# A nanobody at the helical face of Tudor domain-containing protein 7: a case study in side-chain choice

The target was Tudor domain-containing protein 7, in a sequence that may represent only one of its domains. The binder was a nanobody, a single antibody domain that meets its target through three loops, CDR1, CDR2 and CDR3.

Target sequence: ENLYFQGMLEGDLVSKMLRAVLQSHKNGVALPRLQGEYRSLTGDWIPFKQLGFPTLEAYLRSVPAVVRIETSRSGEITCYAMACTETAR

Starting binder sequence: QVQLVQSGGGLVQAGGSLRLSCAASVRDFIILSMGWYRQAPGKQRELVADIFLRGSTKYADSGKGRFTISRDNAKNTVYLQMNRLKPEDTAVYYCHAKLLGDFVFTAWGQGTQVTVSS

Both chains are numbered sequentially from their first residue. Structures and binding outcomes alike were computed, the outcomes being judged from how a structure prediction model rated each interface; nothing here was measured.

The site on the target was largely helical. Leu13, Val14, Met17, Ala20 and Leu41 gave it a greasy character, Phe5 added an aromatic ring from a strand, and Gly43 and Asp44 lay in a loop beside Thr42. Charge came from Glu10, Asp44 and Lys16.

In the starting model, binder Leu32 in CDR1 lay against target Met17 and Leu41. In CDR2, Phe52 covered Leu41, Thr42 and Gly43, Leu53 met Phe5, Arg54 paired with the acids Glu10 and Asp44, and the Ser56 side chain hydrogen-bonded to the backbone of Gly43. In CDR3, Leu100 rested on Lys16 and Val104 on Leu41. Each trial below compared replacements with the template, the best design so far.

## Trial 1. Leu32 to Tyr, Gly101 to Asn

Leu32, in CDR1, touched target Met17 and Leu41. Gly101, in CDR3, made only slight contact with Lys16.

Provided both replacements were present, the binder's hold on the target was predicted to loosen greatly, and the template stayed as it was. The model could not settle on a placement, so no new contacts could be read. Tyrosine is larger and more polar than leucine, which may have suited the greasy contact poorly, but the share owed to Asn101 is unknown.

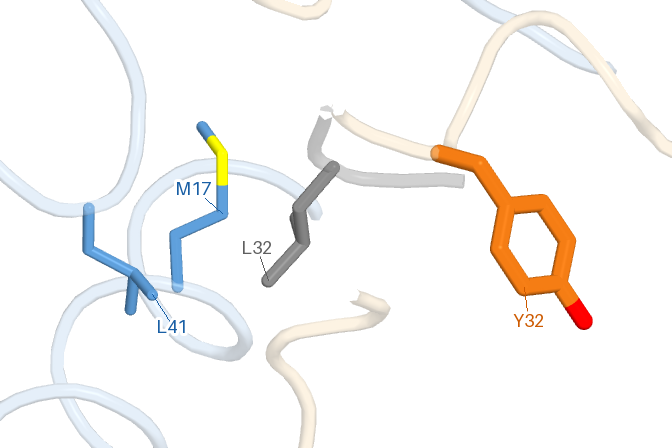
Binder Leu32 to Tyr near target Met17 and Leu41, the variant laid onto the earlier design's pose, with the old side chain gray, the new one orange and target residues blue. Each close-up shows one of several predicted models, with close polar atoms joined by dashes; the text goes by what most predictions agree on, which may be fewer bonds.

## Trial 2. Phe52 to Asp, Arg54 to Ser

Both residues sat in CDR2. Phe52 covered target Leu41, Thr42 and Gly43; Arg54 formed salt bridges with Glu10 and Asp44.

The two replacements left the binder a far weaker one by prediction, and neither was kept. No reliable arrangement of the complex emerged. Aspartate brought negative charge to a site already holding acids, while serine gave up the positive charge that had paired with them. Either loss could have been damaging; the trial did not separate them.

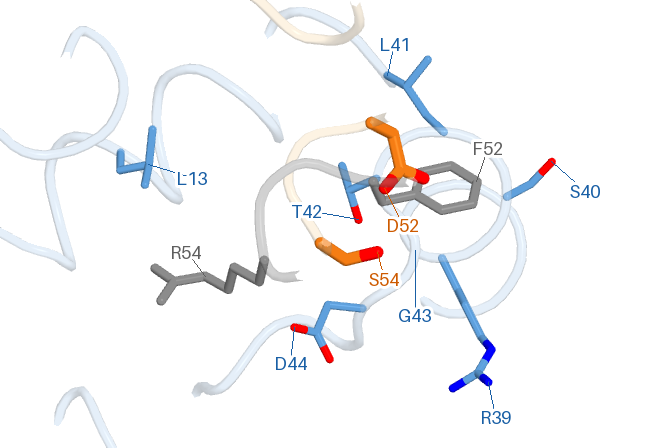
Binder Phe52 to Asp and Arg54 to Ser, with target Leu13, Arg39, Ser40, Leu41, Thr42, Gly43 and Asp44.

## Trial 3. Ser56 to Leu, Leu100 to Gln, Phe103 to Arg

Ser56, in CDR2, hydrogen-bonded through its side chain to the backbone of target Gly43. In CDR3, Leu100 rested on Lys16 and Phe103 lightly touched Gln23.

Predicted affinity class for this trio: compromised. The template was retained. The new side chains had no dependable positions in the model. Leucine cannot make the hydrogen bond that serine made, and glutamine and arginine replaced greasy groups with polar or charged ones. Any of these changes may have contributed.

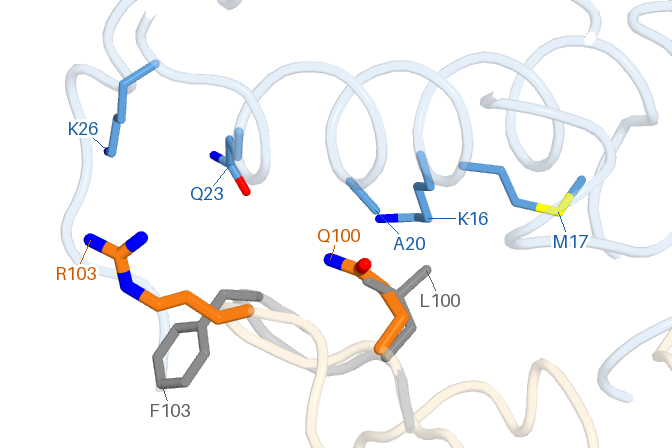
Binder Leu100 to Gln and Phe103 to Arg, with target Lys16, Met17, Ala20, Gln23 and Lys26.

## Trial 4. Phe52 to Leu, Leu53 to Arg, Phe103 to Leu

Phe52 still covered target Leu41, Thr42 and Gly43, Leu53 lay against Phe5, and Phe103 only grazed Gln23.

With all three replacements present, the binder's hold was predicted to loosen greatly. The template did not change. Again the interface could not be modelled with assurance. Leucine lacks the flat ring of phenylalanine, and arginine put a charge where a greasy side chain had met an aromatic one; these are plausible but unseparated causes.

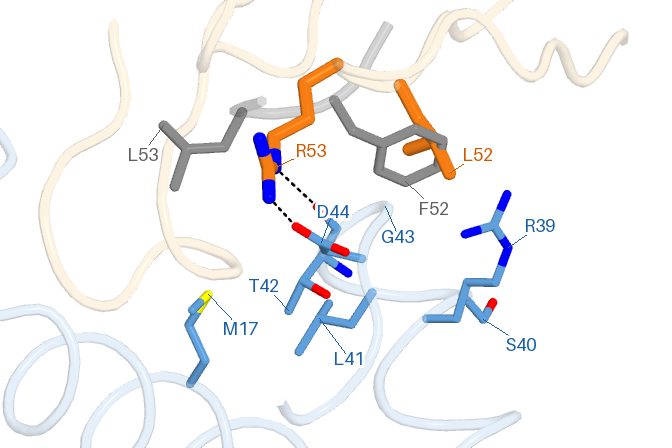
Binder Phe52 to Leu and Leu53 to Arg, with target Met17, Arg39, Ser40, Leu41, Thr42, Gly43 and Asp44.

## Trial 5. Ile31 to Arg

Ile31, in CDR1, had no steady contact with the target.

The replacement left the binder a stronger one by prediction, and Arg31 entered the template. Yet arginine made no steady contact either. The modelled contacts therefore did not explain the gain.

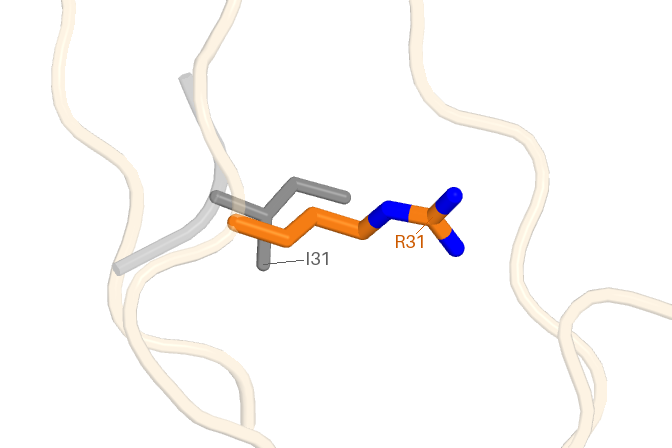
Binder Ile31 to Arg, with no target residue close enough to be drawn.

## Trial 6. Leu32 to Ile, Leu53 to Ile

Leu32, in CDR1, touched target Met17 and Leu41. Leu53, in CDR2, lay against Phe5 and Leu13.

Predicted affinity class for the pair: greatly improved. Both isoleucines joined Arg31 in the template. Ile32 kept Leu41 but not Met17, while Ile53 kept Phe5 and Leu13 and added Gln6. Arg31 now also touched Gln6 and hydrogen-bonded to it through its own backbone. Isoleucine is as greasy as leucine but differently branched, so a better fit of shape is a reasonable inference. The gain belonged to the pair.

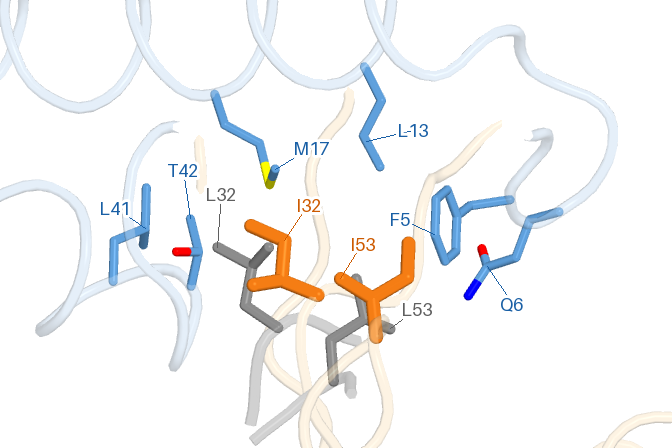
Binder Leu32 to Ile and Leu53 to Ile, with target Phe5, Gln6, Leu13, Met17, Leu41 and Thr42.

## Trial 7. Ile30 to Thr

Ile30, in CDR1, lay against target Met8, Leu13 and Lys16.

Provided Thr30 was present, the binder's hold was predicted to loosen greatly, and Ile30 was retained. The model offered no trustworthy position for the threonine. Because this was a lone replacement, the loss could be assigned to it: threonine is smaller and more polar, and probably filled the greasy contact less well.

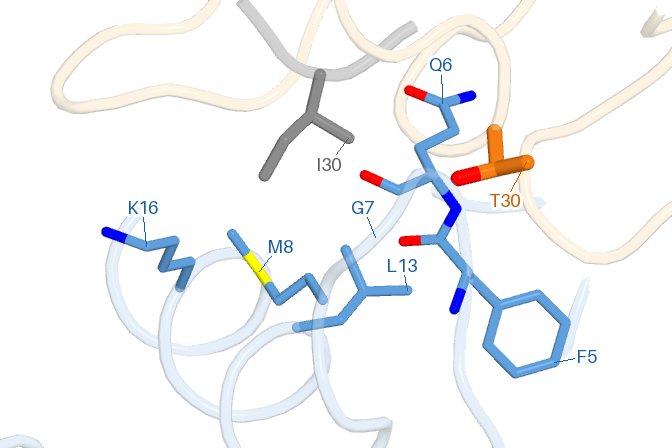
Binder Ile30 to Thr, the variant laid onto the earlier design's pose, with target Phe5, Gln6, Gly7, Met8, Leu13 and Lys16.

## Trial 8. Phe29 to Leu, Ser56 to Met, Phe103 to Met

Phe29, in CDR1, brushed target Gln6. Ser56 held the backbone of Gly43 by a hydrogen bond, and Phe103 now had no steady contact.

Together these replacements left the binder a far weaker one by prediction, and the template stood. Leu29 brushed Gln6 much as before, Met56 lay against Gly43, and Met103 lightly met Gln23. Arg54 gained a salt bridge with Asp44, which evidently did not compensate. Methionine could not replace serine's hydrogen bond, a likely but not isolated cause.

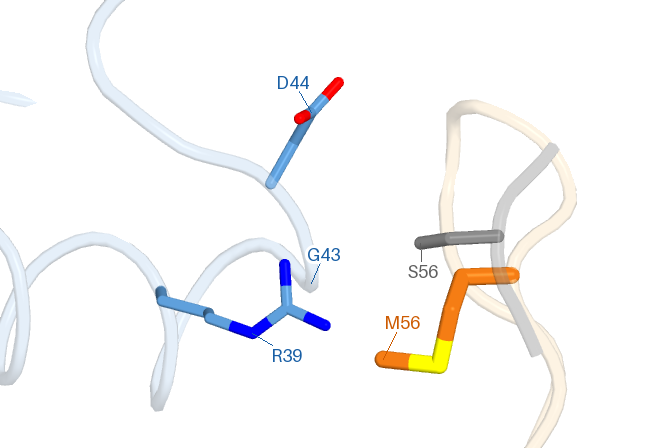
Binder Ser56 to Met, with target Arg39, Gly43 and Asp44.

## Trial 9. Arg31 to Asn, Phe52 to Ile, Ile53 to Tyr

Arg31 touched target Gln6 and hydrogen-bonded to it through its backbone. Phe52 covered Thr42 and Gly43, and Ile53 met Phe5, Gln6 and Leu13.

Predicted affinity class for the trio: compromised. None was carried forward. Asn31 made only faint contact with Phe5 and Gln6, Ile52 met Gly43 and Asp44, and Tyr53 reached Phe5, Leu13 and Met17. Ile30 gained Phe5 and Gln6, and Arg54 a salt bridge with Asp44, but Ile32 lost Leu41 and Arg54 no longer lay against Phe5 or Asp44. The loss of the ring at position 52 may have contributed, though the trial could not show it alone.

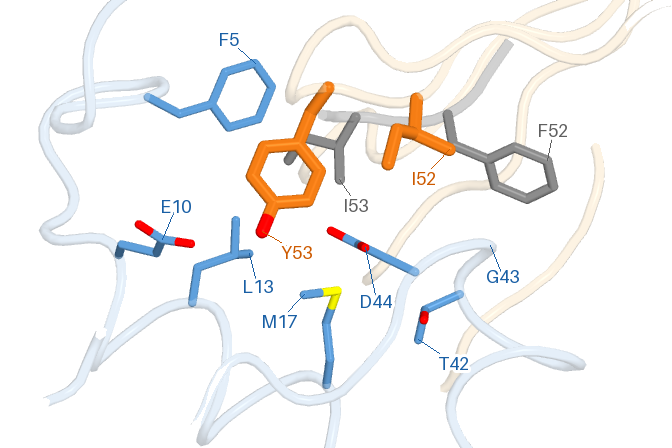
Binder Phe52 to Ile and Ile53 to Tyr, with target Phe5, Glu10, Leu13, Met17, Thr42, Gly43 and Asp44.

## Trial 10. Phe29 to Leu, Arg31 to Ile, Arg54 to Phe

Phe29 brushed target Gln6, and Arg31 touched and hydrogen-bonded to the same residue. Arg54 lay against Phe5 and Asp44 and formed a salt bridge with Glu10.

With these replacements present, the binder's hold was predicted to tighten, and all three entered the template. Leu29 still brushed Gln6, and Ile31 kept the backbone hydrogen bond. Phe54 lay against Phe5, Glu10, Leu13, Val14, Thr42 and Asp44. Ile30 lost Met8, and Ile53 lost Phe5 and Gln6. The broad greasy contact of Phe54 probably outweighed the lost salt bridge, although the gain belonged formally to all three.

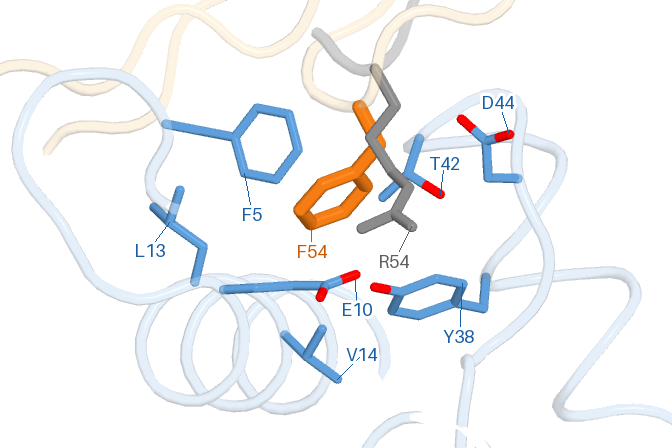
Binder Arg54 to Phe, with target Phe5, Glu10, Leu13, Val14, Tyr38, Thr42 and Asp44.

## Trial 11. Leu29 to Phe, Ser56 to Pro

Leu29 lightly touched target Gln6. The Ser56 side chain hydrogen-bonded to both the backbone of Gly43 and Asp44.

The two replacements left the binder a far weaker one by prediction, so Leu29 and Ser56 stayed. Phe29 touched Gln6 as lightly as before, and Pro56 lay against Gly43 and Asp44 without hydrogen bonds. Ile31 also lost its bond to Gln6. Proline has no hydroxyl group, which probably explained part of the loss.

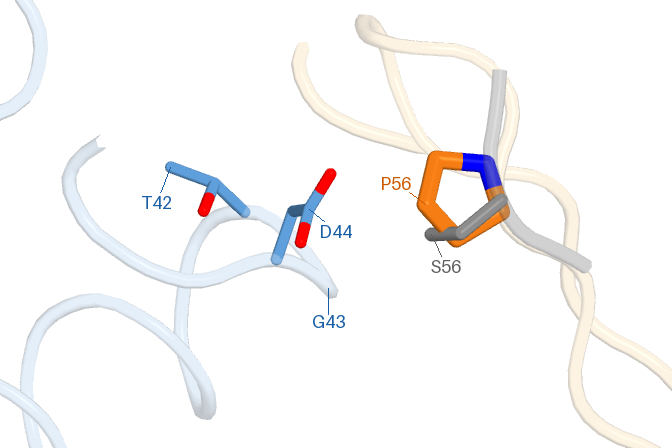
Binder Ser56 to Pro, with target Thr42, Gly43 and Asp44.

## Trial 12. Lys98 to Leu

Lys98, in CDR3, made slight contact with target Ser40 and Leu41.

Predicted affinity class for Leu98: compromised. Lys98 was retained. Leucine made slight contact with Leu41 alone. Elsewhere, Ile31 lost its hydrogen bond to Gln6 and Phe54 its contact with Phe5. Losing the lysine's positive charge may have mattered, but these contacts did not show how.

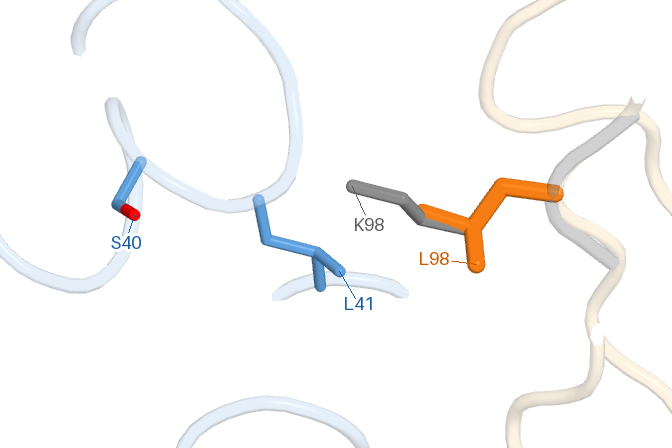
Binder Lys98 to Leu, with target Ser40 and Leu41.

## Trial 13. Phe52 to Tyr, Thr106 to Asp

Phe52 lay against target Thr42 and Gly43. Thr106, in CDR3, had no steady contact.

With both replacements present, the binder's hold was predicted to stay about the same, and the template was left unchanged. Tyr52 met the same two residues, and Asp106 remained out of steady contact. Tyrosine keeps the aromatic ring, which probably accounted for the tolerance.

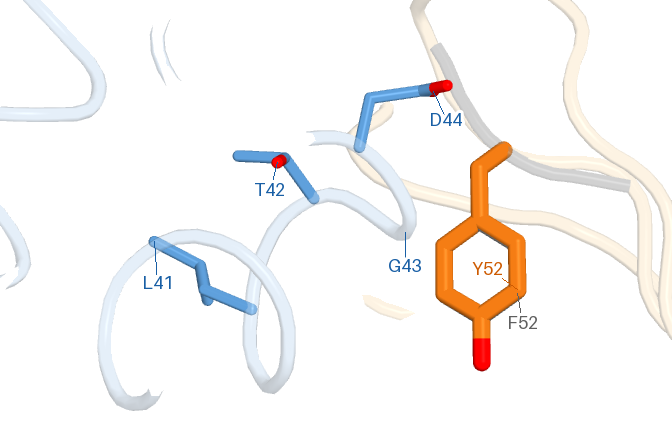
Binder Phe52 to Tyr, with target Leu41, Thr42, Gly43 and Asp44.

## Trial 14. Ile32 to Tyr, Phe52 to Thr

Ile32 touched target Met17 and Leu41; Phe52 covered Thr42 and Gly43.

This pair left the binder a far weaker one by prediction, and neither replacement was kept. Tyr32 met Met17 and Thr42, while Thr52 touched Gly43 and Asp44 and hydrogen-bonded to the latter. Ile30 gained Gln6 but lost Lys16, Ile53 gained Phe5, Phe54 lost Thr42, and Ser56 lost its bond to the Gly43 backbone. Threonine's small side chain could not supply the ring's greasy surface, a probable contribution alongside the change at position 32.

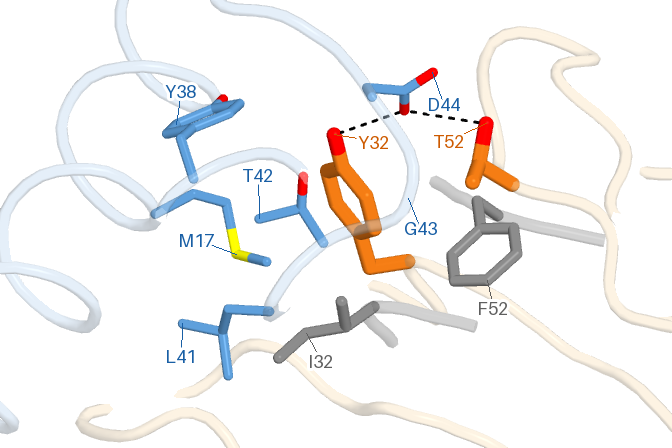
Binder Ile32 to Tyr and Phe52 to Thr, with target Met17, Tyr38, Leu41, Thr42, Gly43 and Asp44.

## Trial 15. Ile31 to Arg, Phe52 to Tyr, Lys98 to Leu

Ile31 hydrogen-bonded to target Gln6 through its backbone, Phe52 covered Thr42 and Gly43, and Lys98 lightly touched Ser40 and Leu41.

Predicted affinity class for the trio: compromised. The template was unaltered. Arg31 had no steady contact, Tyr52 added Leu41 to its two former partners, and Leu98 kept only slight contact with Leu41. Ile30, Ile53 and Phe54 all gained Met17, but Phe54 lost Phe5. Leu98 had also been unfavorable alone, so it probably contributed here.

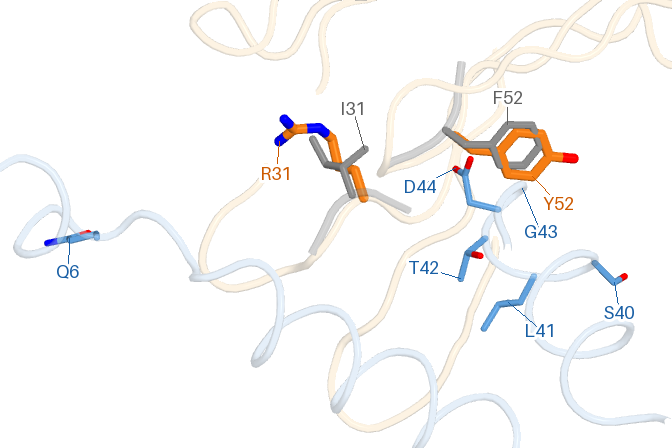
Binder Ile31 to Arg and Phe52 to Tyr, with target Gln6, Ser40, Leu41, Thr42, Gly43 and Asp44.

## Trial 16. Ile32 to Leu, Leu100 to Phe

Ile32 lay against target Met17 and Leu41, and Leu100 against Ala20.

With both replacements present, the binder's hold was predicted to loosen greatly, and the template again stood. Leu32 kept both partners, while Phe100 met Arg19 and Ala20. Ile30 exchanged Leu13 for Met17, Val104 gained Ala20, Ile31 lost its bond to Gln6, and Phe54 lost Phe5. Phenylalanine's greater bulk may have disturbed the fit, but Leu32 could also have contributed.

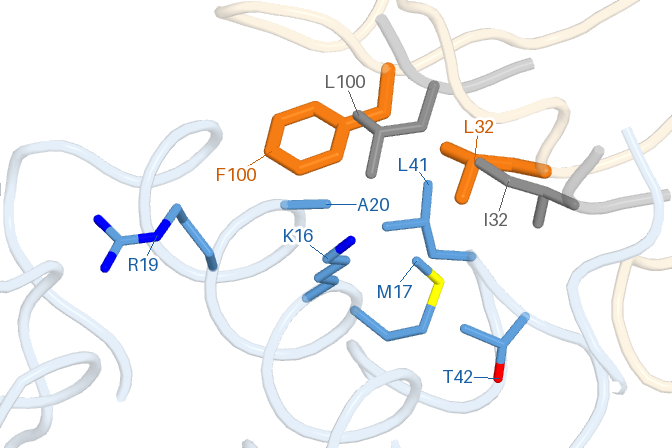
Binder Ile32 to Leu and Leu100 to Phe, with target Lys16, Met17, Arg19, Ala20, Leu41 and Thr42.

## The best design and what the target wants

The best design was the template set in trial 10. It differed from the start by Leu29, Ile32, Ile53 and Phe54, position 31 having returned to isoleucine, and was predicted to bind far more strongly than the start.

Best binder sequence: QVQLVQSGGGLVQAGGSLRLSCAASVRDLIIISMGWYRQAPGKQRELVADIFIFGSTKYADSGKGRFTISRDNAKNTVYLQMNRLKPEDTAVYYCHAKLLGDFVFTAWGQGTQVTVSS

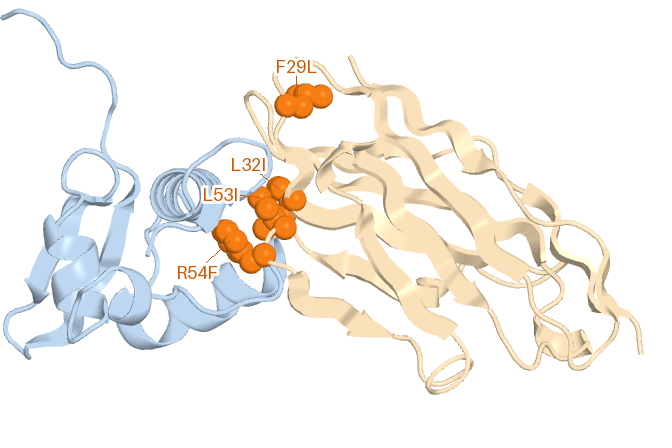
The whole complex, target pale blue and binder pale orange, with the side chains that differ from the start as orange spheres.

The predictions favor a greasy CDR1 and CDR2 surface with a few well-placed polar groups. At position 30, isoleucine is favored over threonine, the clearest lesson because it was tested alone. At 32, isoleucine is favored against Met17 and Leu41, though every trial there included another replacement. Isoleucine at 53 is likewise favored near Leu13; arginine and tyrosine appeared there only in weaker combinations.

Position 52 favors an aromatic ring beside Thr42 and Gly43. Tyrosine was tolerated in one pair, whereas aspartate, leucine, isoleucine and threonine all occurred in losing sets. At 54, phenylalanine is favored for its broad contact, with serine best avoided. Serine is favored at 56, where its side chain can bond to Gly43 and Asp44; leucine, methionine and proline all accompanied losses.

In CDR3, the predictions support keeping Lys98, and more tentatively Leu100 rather than glutamine or phenylalanine. Position 31 remains unsettled: arginine helped early, yet isoleucine belonged to the best design. The broad advice is to match the greasy helices with fitted greasy side chains, keep the Ser56 hydrogen bonds, and avoid placing polar or oversized groups where that fit is close.